# Side-chain changes in a nanobody directed at chorismate mutase

An arginine projected from a helix of the target, chorismate mutase from Burkholderiales, with polar residues to one side and a hydrophobic stretch to the other. None of the nanobodies described here was made or tested; all structures and binding effects were predicted.

Target sequence: MEDSELAALRIEIDKIDAHIVELLAQRFKITNQVGLLKAQKKLSVIDPEREARQAQRYAELANEFGMKPQVVQNLFRGIIDEVVSNHRVIAMQTAFQ

Starting nanobody: QVQLQESGGGLVQAGGSLRLSCAASGTSLKIDVFGWYRQAPGKERELVAGITRSGFTVYADSVKSRFTISRDNAKNTVYLQMNSLKPEDTAVYYCAAIGLRGSDRLYWGQGTQVTVSS

Structure prediction before any mutation:
């Protein structure tokens, strides 16, 4: 039998996880639109200046919310890697269609 | 740095099916994106299909619903299942890849011939 205090905390974690996934889905919809626009304008998939600004922004957000900057930046690396992959295949399709 | 080897091409009658395979090899390399391109005589090379590590796919309109791209990340291998083949699908099919970390350089295989007879 699970402790009632532990069970309540796990329910709260589950609610937060659902919110995180919902926000990620919204973010990917927008970044896919960015990917299409970049392909149409023949812009590079990777934008180092933008990536540097994003990394700085994530560190600032981490500090604002009491998180370690490296933790937030590492989590967003996974997200950005997925975005770059999506942009690459979108670019393949648009450039030759 | 990356070597791509296609297999599975050949001669097939219209309406038939073929499955192409492409294995990537090279030291410590992880492939981010695979693609299949094709080039018919007298035509420019065109994208057929592309796939990311997570399975997000794109297809040329001319092959949508008939071709399916897939990959096995453990084997660094990409596949193209080609169904309901038409004579206009006749071409040399090339495997292409972009590495996970690094430039957007596209690595190419040597190609495999697909010939669809009426």
């Amino acid at each position: 039998m699970e402790d009632s205090e532990l069970a309540a905390l796990r329910i709260e974690i589950d609610k937060i996880d659902a919110h995180i996934v919902e926000l990620l889905a919204q973010r990917f919809k927008i970044t896919n639109q960015v990917g299409l626009l970049k392909a149409q304008k023949k812009l590079s998939v990777i934008d180092p200046e933008r990536e540097a600004r994003q990394a700085q922004r994530y560190a600032e957000l981490a500090n604002e919310f009491g998180m370690k900057p490296q933790v937030v930046q590492n989590l967003f690396r996974g997200i950005i890697d997925e975005v770059v992959s999506n942009h690459r295949v979108i670019a393949m399709q648009t450039a030759f269609q | 740095q990356v070597q791509l080897q296609e297999s599975g091409g050949g001669l097939v009658q219209a309406g038939g099916s073929l499955r192409l395979s492409c294995a990537a090899s090279g030291t410590s390399l992880k492939i981010d994106v695979f693609g299949w391109y094709r080039q018919a005589p007298g035509k420019e090379r065109e994208l057929v299909a592309g796939i990311t590590r997570s399975g997000f796919t794109v297809y040329a309109d001319s092959v949508k619903s008939r071709f399916t791209i897939s990959r096995d990340n453990a084997k660094n291998t990409v596949y193209l299942q080609m169904n309901s083949l038409k004579p206009e699908d006749t071409a040399v099919y090339y495997c292409a890849a972009i590495g996970l970390r690094g430039s957007d350089r596209l690595y190419w295989g040597q190609g495999t011939q697909v010939t669809v007879s009426s």

Numbering is sequential along each chain and follows no antibody scheme. At the start, that arginine, target Arg88, formed salt bridges with binder Asp32 and Asp104. All changes were to the binder, and each candidate was built on and compared with the current lead.

## Thr52 to Asn

Taken on its own, Thr52 to Asn was predicted to favor binding strongly. In CDR2, threonine had rested against target Ser85 and Val89. Asparagine kept both contacts and added hydrogen bonds to target Ser85 and Asn86, probably because its amide reached farther. The change was carried forward.

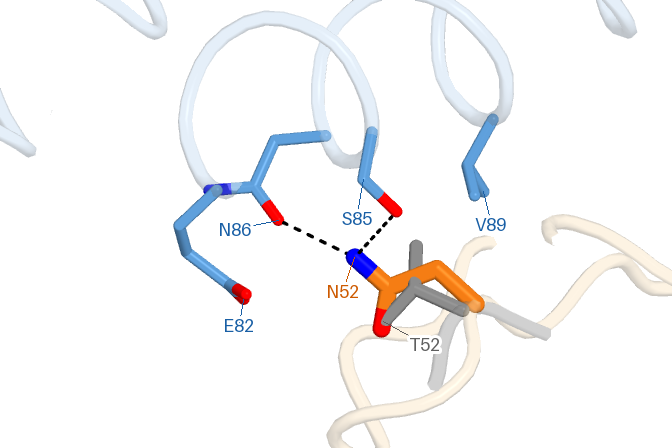
Thr52 to Asn, with the old side chain gray, the new one orange, and target Glu82, Ser85, Asn86 and Val89 blue. In every panel, a dashed line is a polar contact in that particular model; only those that persist from model to model count as bonds in the text.

## Phe34 to Met and Arg101 to Gln

Introducing Phe34 to Met and Arg101 to Gln gave tighter predicted binding. CDR1 position 34 only grazed target Met92 before and after, while CDR3 position 101 went from no steady contact to brushing target Arg88. Binder Tyr37 gained contact with target Ala95, but binder Asp104 lost its salt bridge. These contacts did not clearly explain the gain. Both changes were kept.

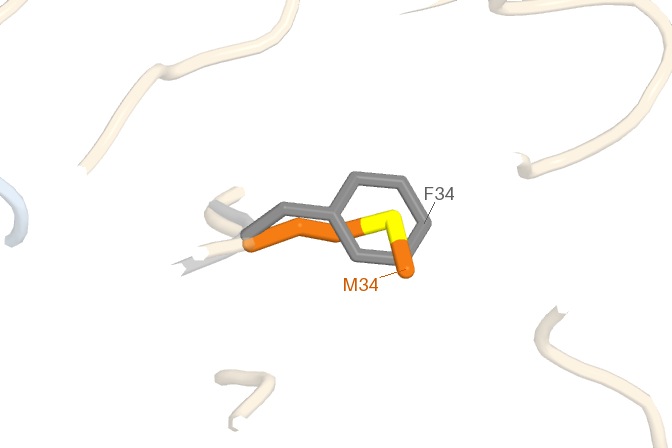
Phe34 to Met, with no target residue near enough to be drawn.

## Gly50 to Val

Modelling Gly50 to Val suggested far poorer binding. The CDR2 glycine had lightly touched target Val89 and Met92, and with valine the binder could not be placed reliably. There was probably no room for a branched side chain.

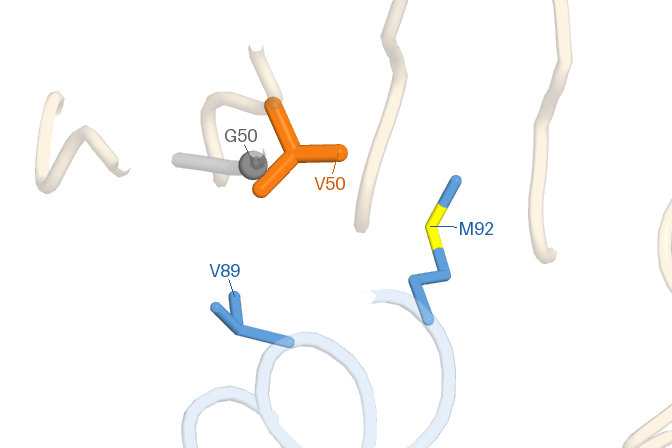
Gly50 to Val beside target Val89 and Met92.

## Asn52 to Ser

For Asn52 to Ser, computed binding was weaker. Serine, apparently too short, lost the hydrogen bonds to target Ser85 and Asn86 and only skimmed Val89. Binder Val33 also lost its packing against target Met92.

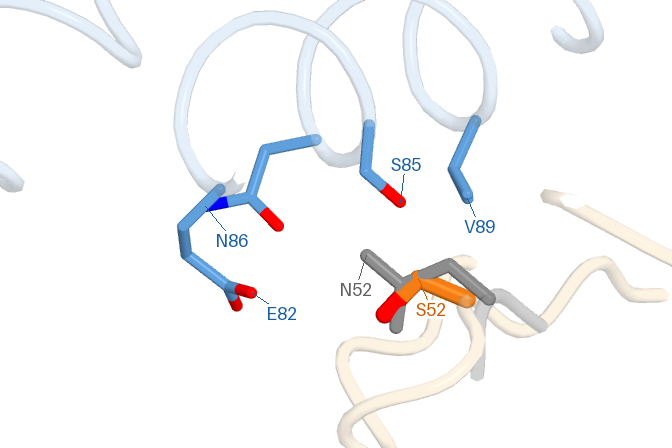
Asn52 to Ser with target Glu82, Ser85, Asn86 and Val89.

## Gly50 to Gln and Phe56 to Tyr

With Gly50 to Gln and Phe56 to Tyr, the complex was expected to be much less stable. Phe56 in CDR2 had lain against target Asn32, Asn86, Val89 and Ile90, but this candidate had no dependable pose. Crowding at position 50 may have sufficed, leaving the effect of tyrosine unknown.

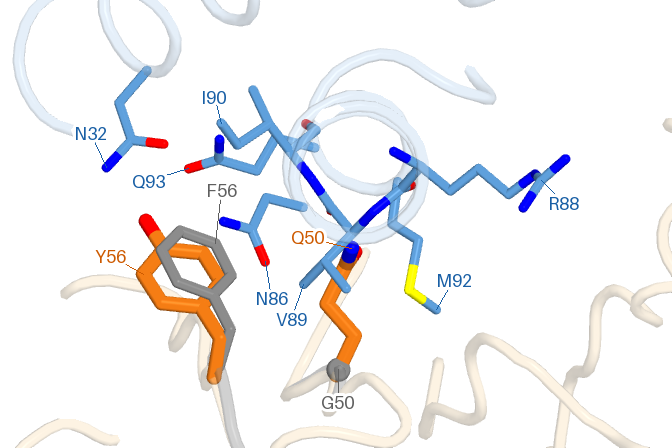
Gly50 to Gln and Phe56 to Tyr, laid onto the earlier pose, with target residues including Asn32, Asn86, Val89 and Met92.

## Gly50 to Lys and Gly99 to Arg

The predicted interface for Gly50 to Lys and Gly99 to Arg was far worse than the current lead's. No reliable arrangement emerged. Lysine probably overfilled position 50, and arginine may have been repelled by target Arg88, which the CDR3 glycine had grazed.

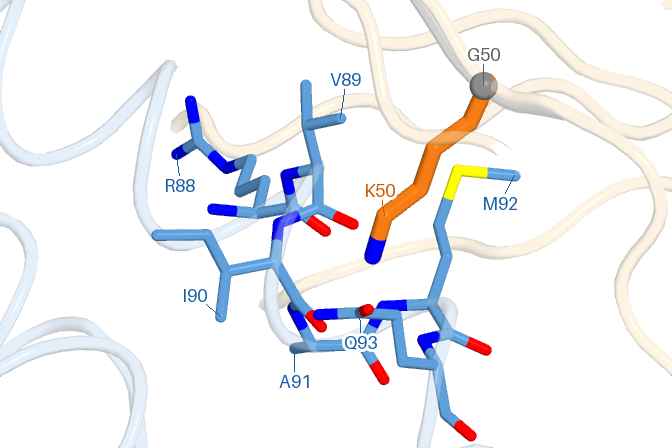
Gly50 to Lys, laid onto the earlier pose, with target Arg88 through Gln93.

## Asn52 to Thr

By itself, Asn52 to Thr was predicted to disfavor binding. The reversion preserved packing against target Ser85 and Val89 but removed both hydrogen bonds, supporting their role in asparagine's advantage. Binder Phe56 also lost contact with target Asn32.

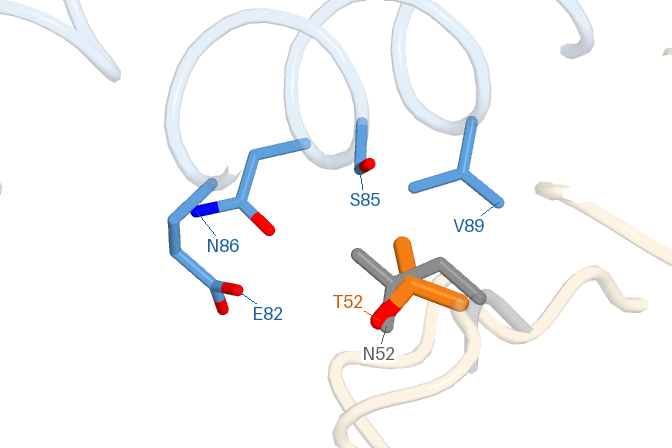
Asn52 to Thr with target Glu82, Ser85, Asn86 and Val89.

## Tyr59 to Val and Leu106 to Phe

Introducing Tyr59 to Val and Leu106 to Phe tightened modelled binding. CDR2 position 59 had no steady contact in the current lead or the candidate. In CDR3, phenylalanine packed against target Ala95, which leucine had scarcely reached.

Binder Ile98 gained contact with target Met92, although binder Tyr37 left target Ala95. At target Arg88, binder Asp104 regained its salt bridge and Gly102 replaced Leu100 as a backbone hydrogen-bond partner. The larger ring plausibly helped, but neither change was tried alone. Both were carried forward.

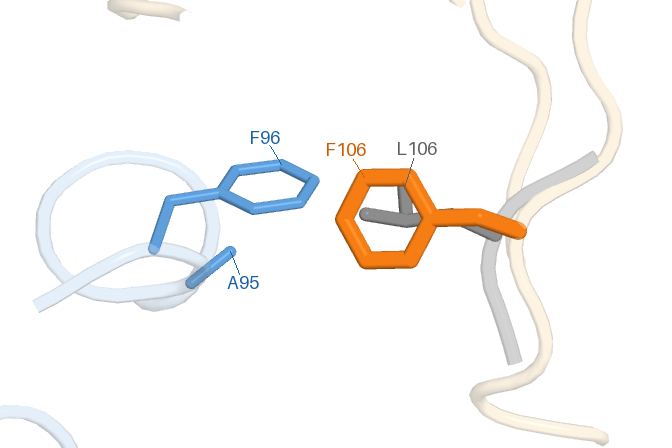
Leu106 to Phe beside target Ala95 and Phe96.

## Val33 to Thr and Gly102 to Ala

Modelling Val33 to Thr with Gly102 to Ala suggested poorer binding. In CDR1, threonine stayed against target Val89 but traded Arg88 for Met92. Alanine brushed target Ile46 and lacked glycine's backbone hydrogen bond to Arg88, while binder Ile98 left Met92. A looser hold on the arginine may have contributed.

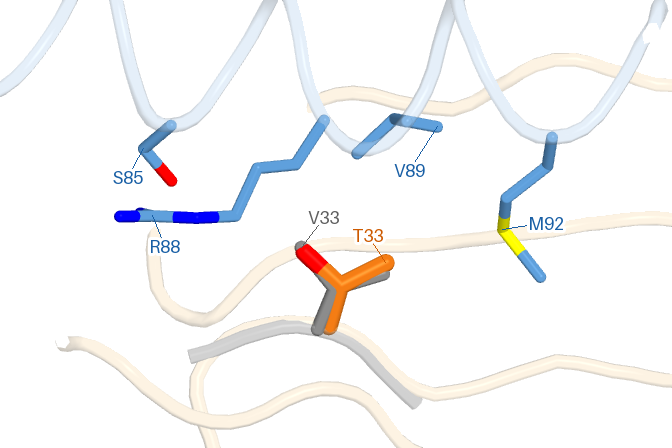
Val33 to Thr with target Ser85, Arg88, Val89 and Met92.

## Asp32 to Gln and Asp104 to Trp

For Asp32 to Gln with Asp104 to Trp, computed binding was weaker. Both salt bridges to target Arg88 disappeared, as did its bond to binder Gly102. CDR1 position 32 also lost its hydrogen bond to target Ser85. Tryptophan lay against the arginine, but apparently could not replace the paired charges.

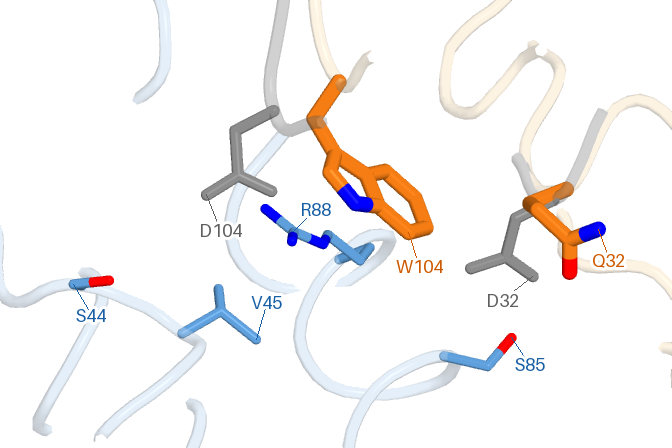
Asp32 to Gln and Asp104 to Trp with target Ser44, Val45, Ser85 and Arg88.

## Gly35 to Asn and Gly50 to Ala

With Gly35 to Asn and Gly50 to Ala, the predicted complex was much less stable. Asparagine in CDR1 pressed against target Met92, which glycine had only grazed, while position 50 kept its light contacts. Binder Tyr37 lost its packing on Met92 and its hydrogen bond to that residue's backbone, and binder Phe106 shifted from target Ala95 to Met92. The added bulk seemed to disturb a close fit.

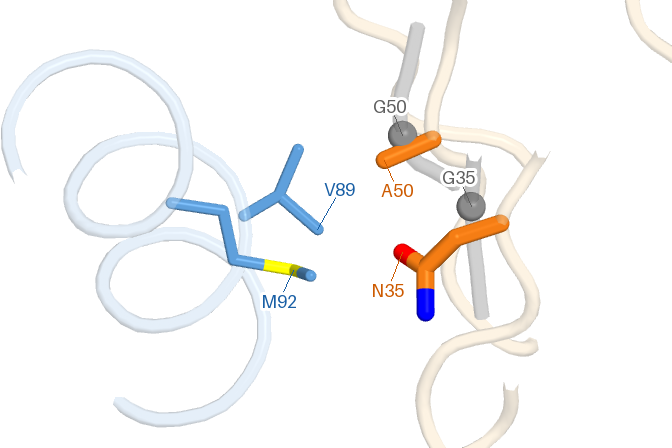
Gly35 to Asn and Gly50 to Ala beside target Val89 and Met92.

## Asp32 to Glu and Ser54 to Thr

The predicted interface for Asp32 to Glu and Ser54 to Thr was about equal to the current lead's. Despite its charge, glutamate lost the salt bridge to target Arg88 and the hydrogen bond to Ser85. In CDR2, threonine kept serine's hydrogen bond to target Glu82 and added packing, possibly offsetting those losses. Neither change was kept.

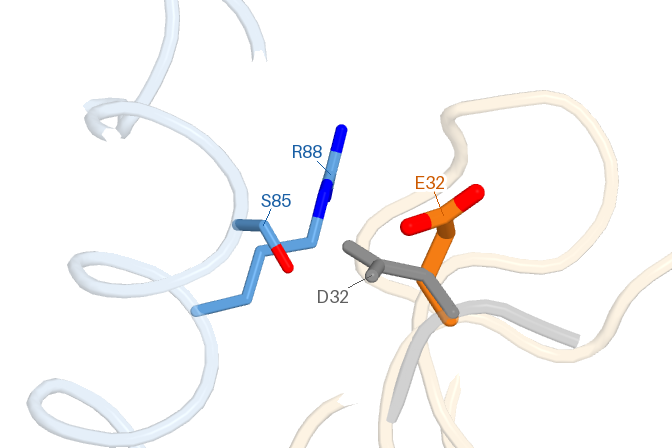
Asp32 to Glu beside target Ser85 and Arg88.

## Ser54 to Gly and Gly102 to Leu

Taken together, Ser54 to Gly and Gly102 to Leu were predicted to disfavor binding. Their respective hydrogen bonds to target Glu82 and Arg88 were lost, along with binder Ile98's contact with target Met92. Leucine settled against target Ile46, apparently too little to compensate.

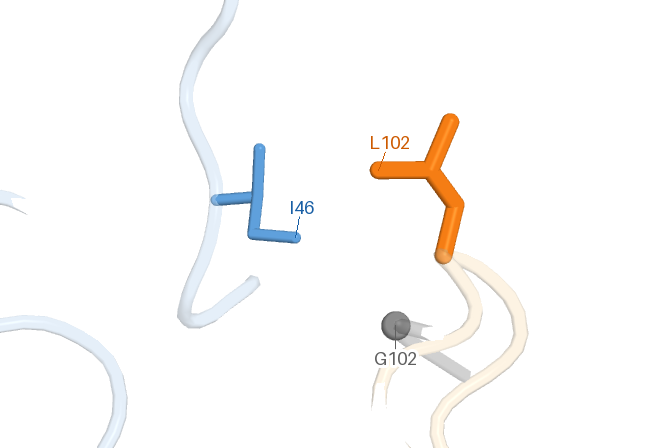
Gly102 to Leu beside target Ile46, with the old binder laid onto the new pose.

## Val33 to Ile and Ser54 to Ala

Introducing Val33 to Ile and Ser54 to Ala loosened modelled binding. Isoleucine added contact with target Met92, but neighboring binder Asp32 lost its salt bridge and its packing against target Ser85. Alanine had no hydroxyl to bond with target Glu82. Either change could have been responsible.

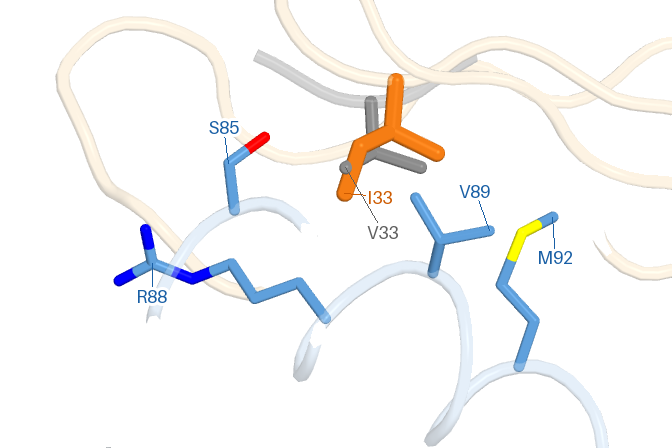
Val33 to Ile with target Ser85, Arg88, Val89 and Met92.

## Ser54 to Val and Gly99 to Ser

Modelling Ser54 to Val with Gly99 to Ser suggested poorer binding. Valine, shaped like threonine but nonpolar, lost the hydrogen bond to target Glu82. Position 99 still grazed target Arg88, yet binder Gly102 and Asp104 lost their bonds to it and binder Ile98 left target Met92. Replacing the flexible glycine may have reshaped CDR3.

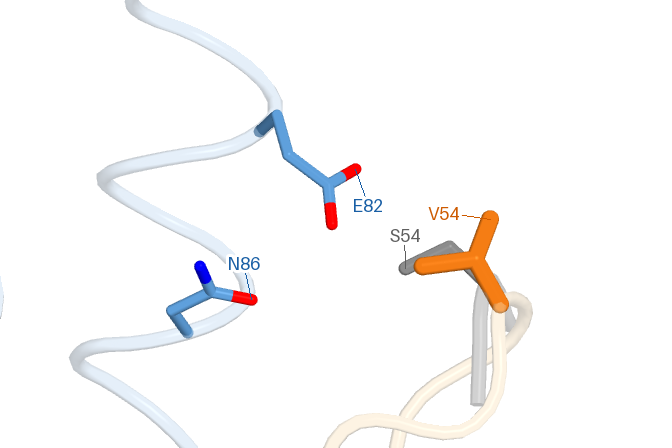
Ser54 to Val beside target Glu82 and Asn86.

## Phe56 to Gly

With Phe56 to Gly, the complex was expected to be far less stable. The ring's packing against target Asn32, Asn86, Val89 and Ile90 shrank to a faint contact with Val89. Binder Asp32 gained packing on target Arg88, but binder Ile98, Gly102 and Asp104 lost their holds on Met92 or Arg88. The ring therefore seemed to steady the wider interface.

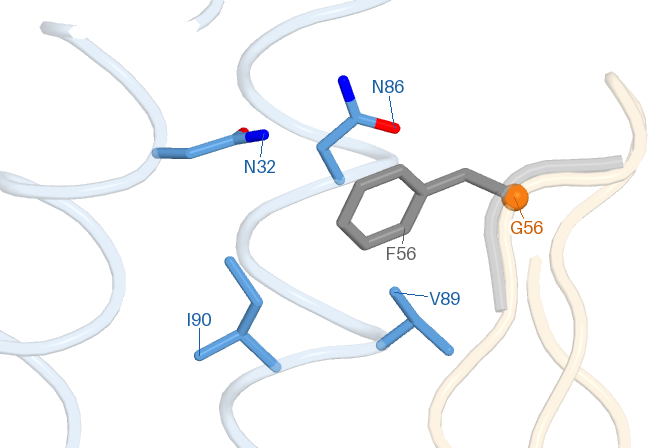
Phe56 to Gly with target Asn32, Asn86, Val89 and Ile90.

## Val33 to Ile and Gly99 to Ile

The predicted interface for Val33 to Ile and Gly99 to Ile was worse than the current lead's. Position 99 lost its slight contact with target Arg88, against which binder Leu100 now packed. Ile33 again reached target Met92, and binder Asp32 lost its bonds to target Ser85 and Arg88, suggesting that isoleucine displaced its neighbor.

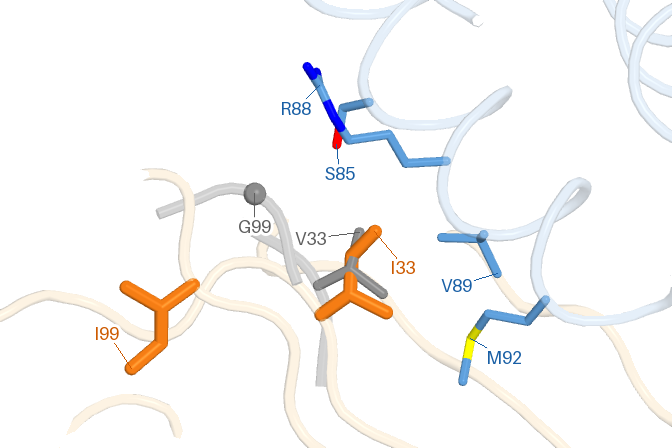
Val33 to Ile and Gly99 to Ile with target Ser85, Arg88, Val89 and Met92.

## The resulting design and the target's preferences

The best design combined Thr52 to Asn, Phe34 to Met, Arg101 to Gln, Tyr59 to Val and Leu106 to Phe. Its interface was modelled with confidence, and its predicted binding was far better than the starting nanobody's.

Final sequence: QVQLQESGGGLVQAGGSLRLSCAASGTSLKIDVMGWYRQAPGKERELVAGINRSGFTVVADSVKSRFTISRDNAKNTVYLQMNSLKPEDTAVYYCAAIGLQGSDRFYWGQGTQVTVSS

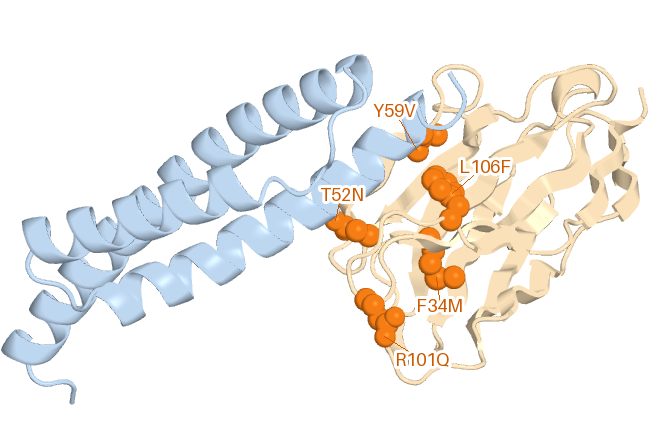
The final complex, with the target pale blue, the binder pale orange and side chains that differ from the start as orange spheres.

The predictions favored a CDR2 with asparagine at 52 for target Ser85 and Asn86, and an aromatic ring at 56 over target Val89 and Ile90. On evidence from paired changes only, they also favored a hydroxyl at 54 for target Glu82, and Asp32, Val33, Asp104 and the Gly102 backbone around target Arg88.

The target's largely hydrophobic stretch from Met92 to Phe96 was covered by nonpolar and aromatic binder residues: Tyr37, Leu47, Val58, Ile98, Phe106 and Trp108. Of these, only position 106 was varied.

The predictions argued most strongly against removing the ring at 56 or adding a side chain at 50, where every candidate fared far worse. Candidates that replaced the glycines at 35, 99 or 102, or removed both acidic partners of the arginine, were also disfavored, although none of those changes was tried alone.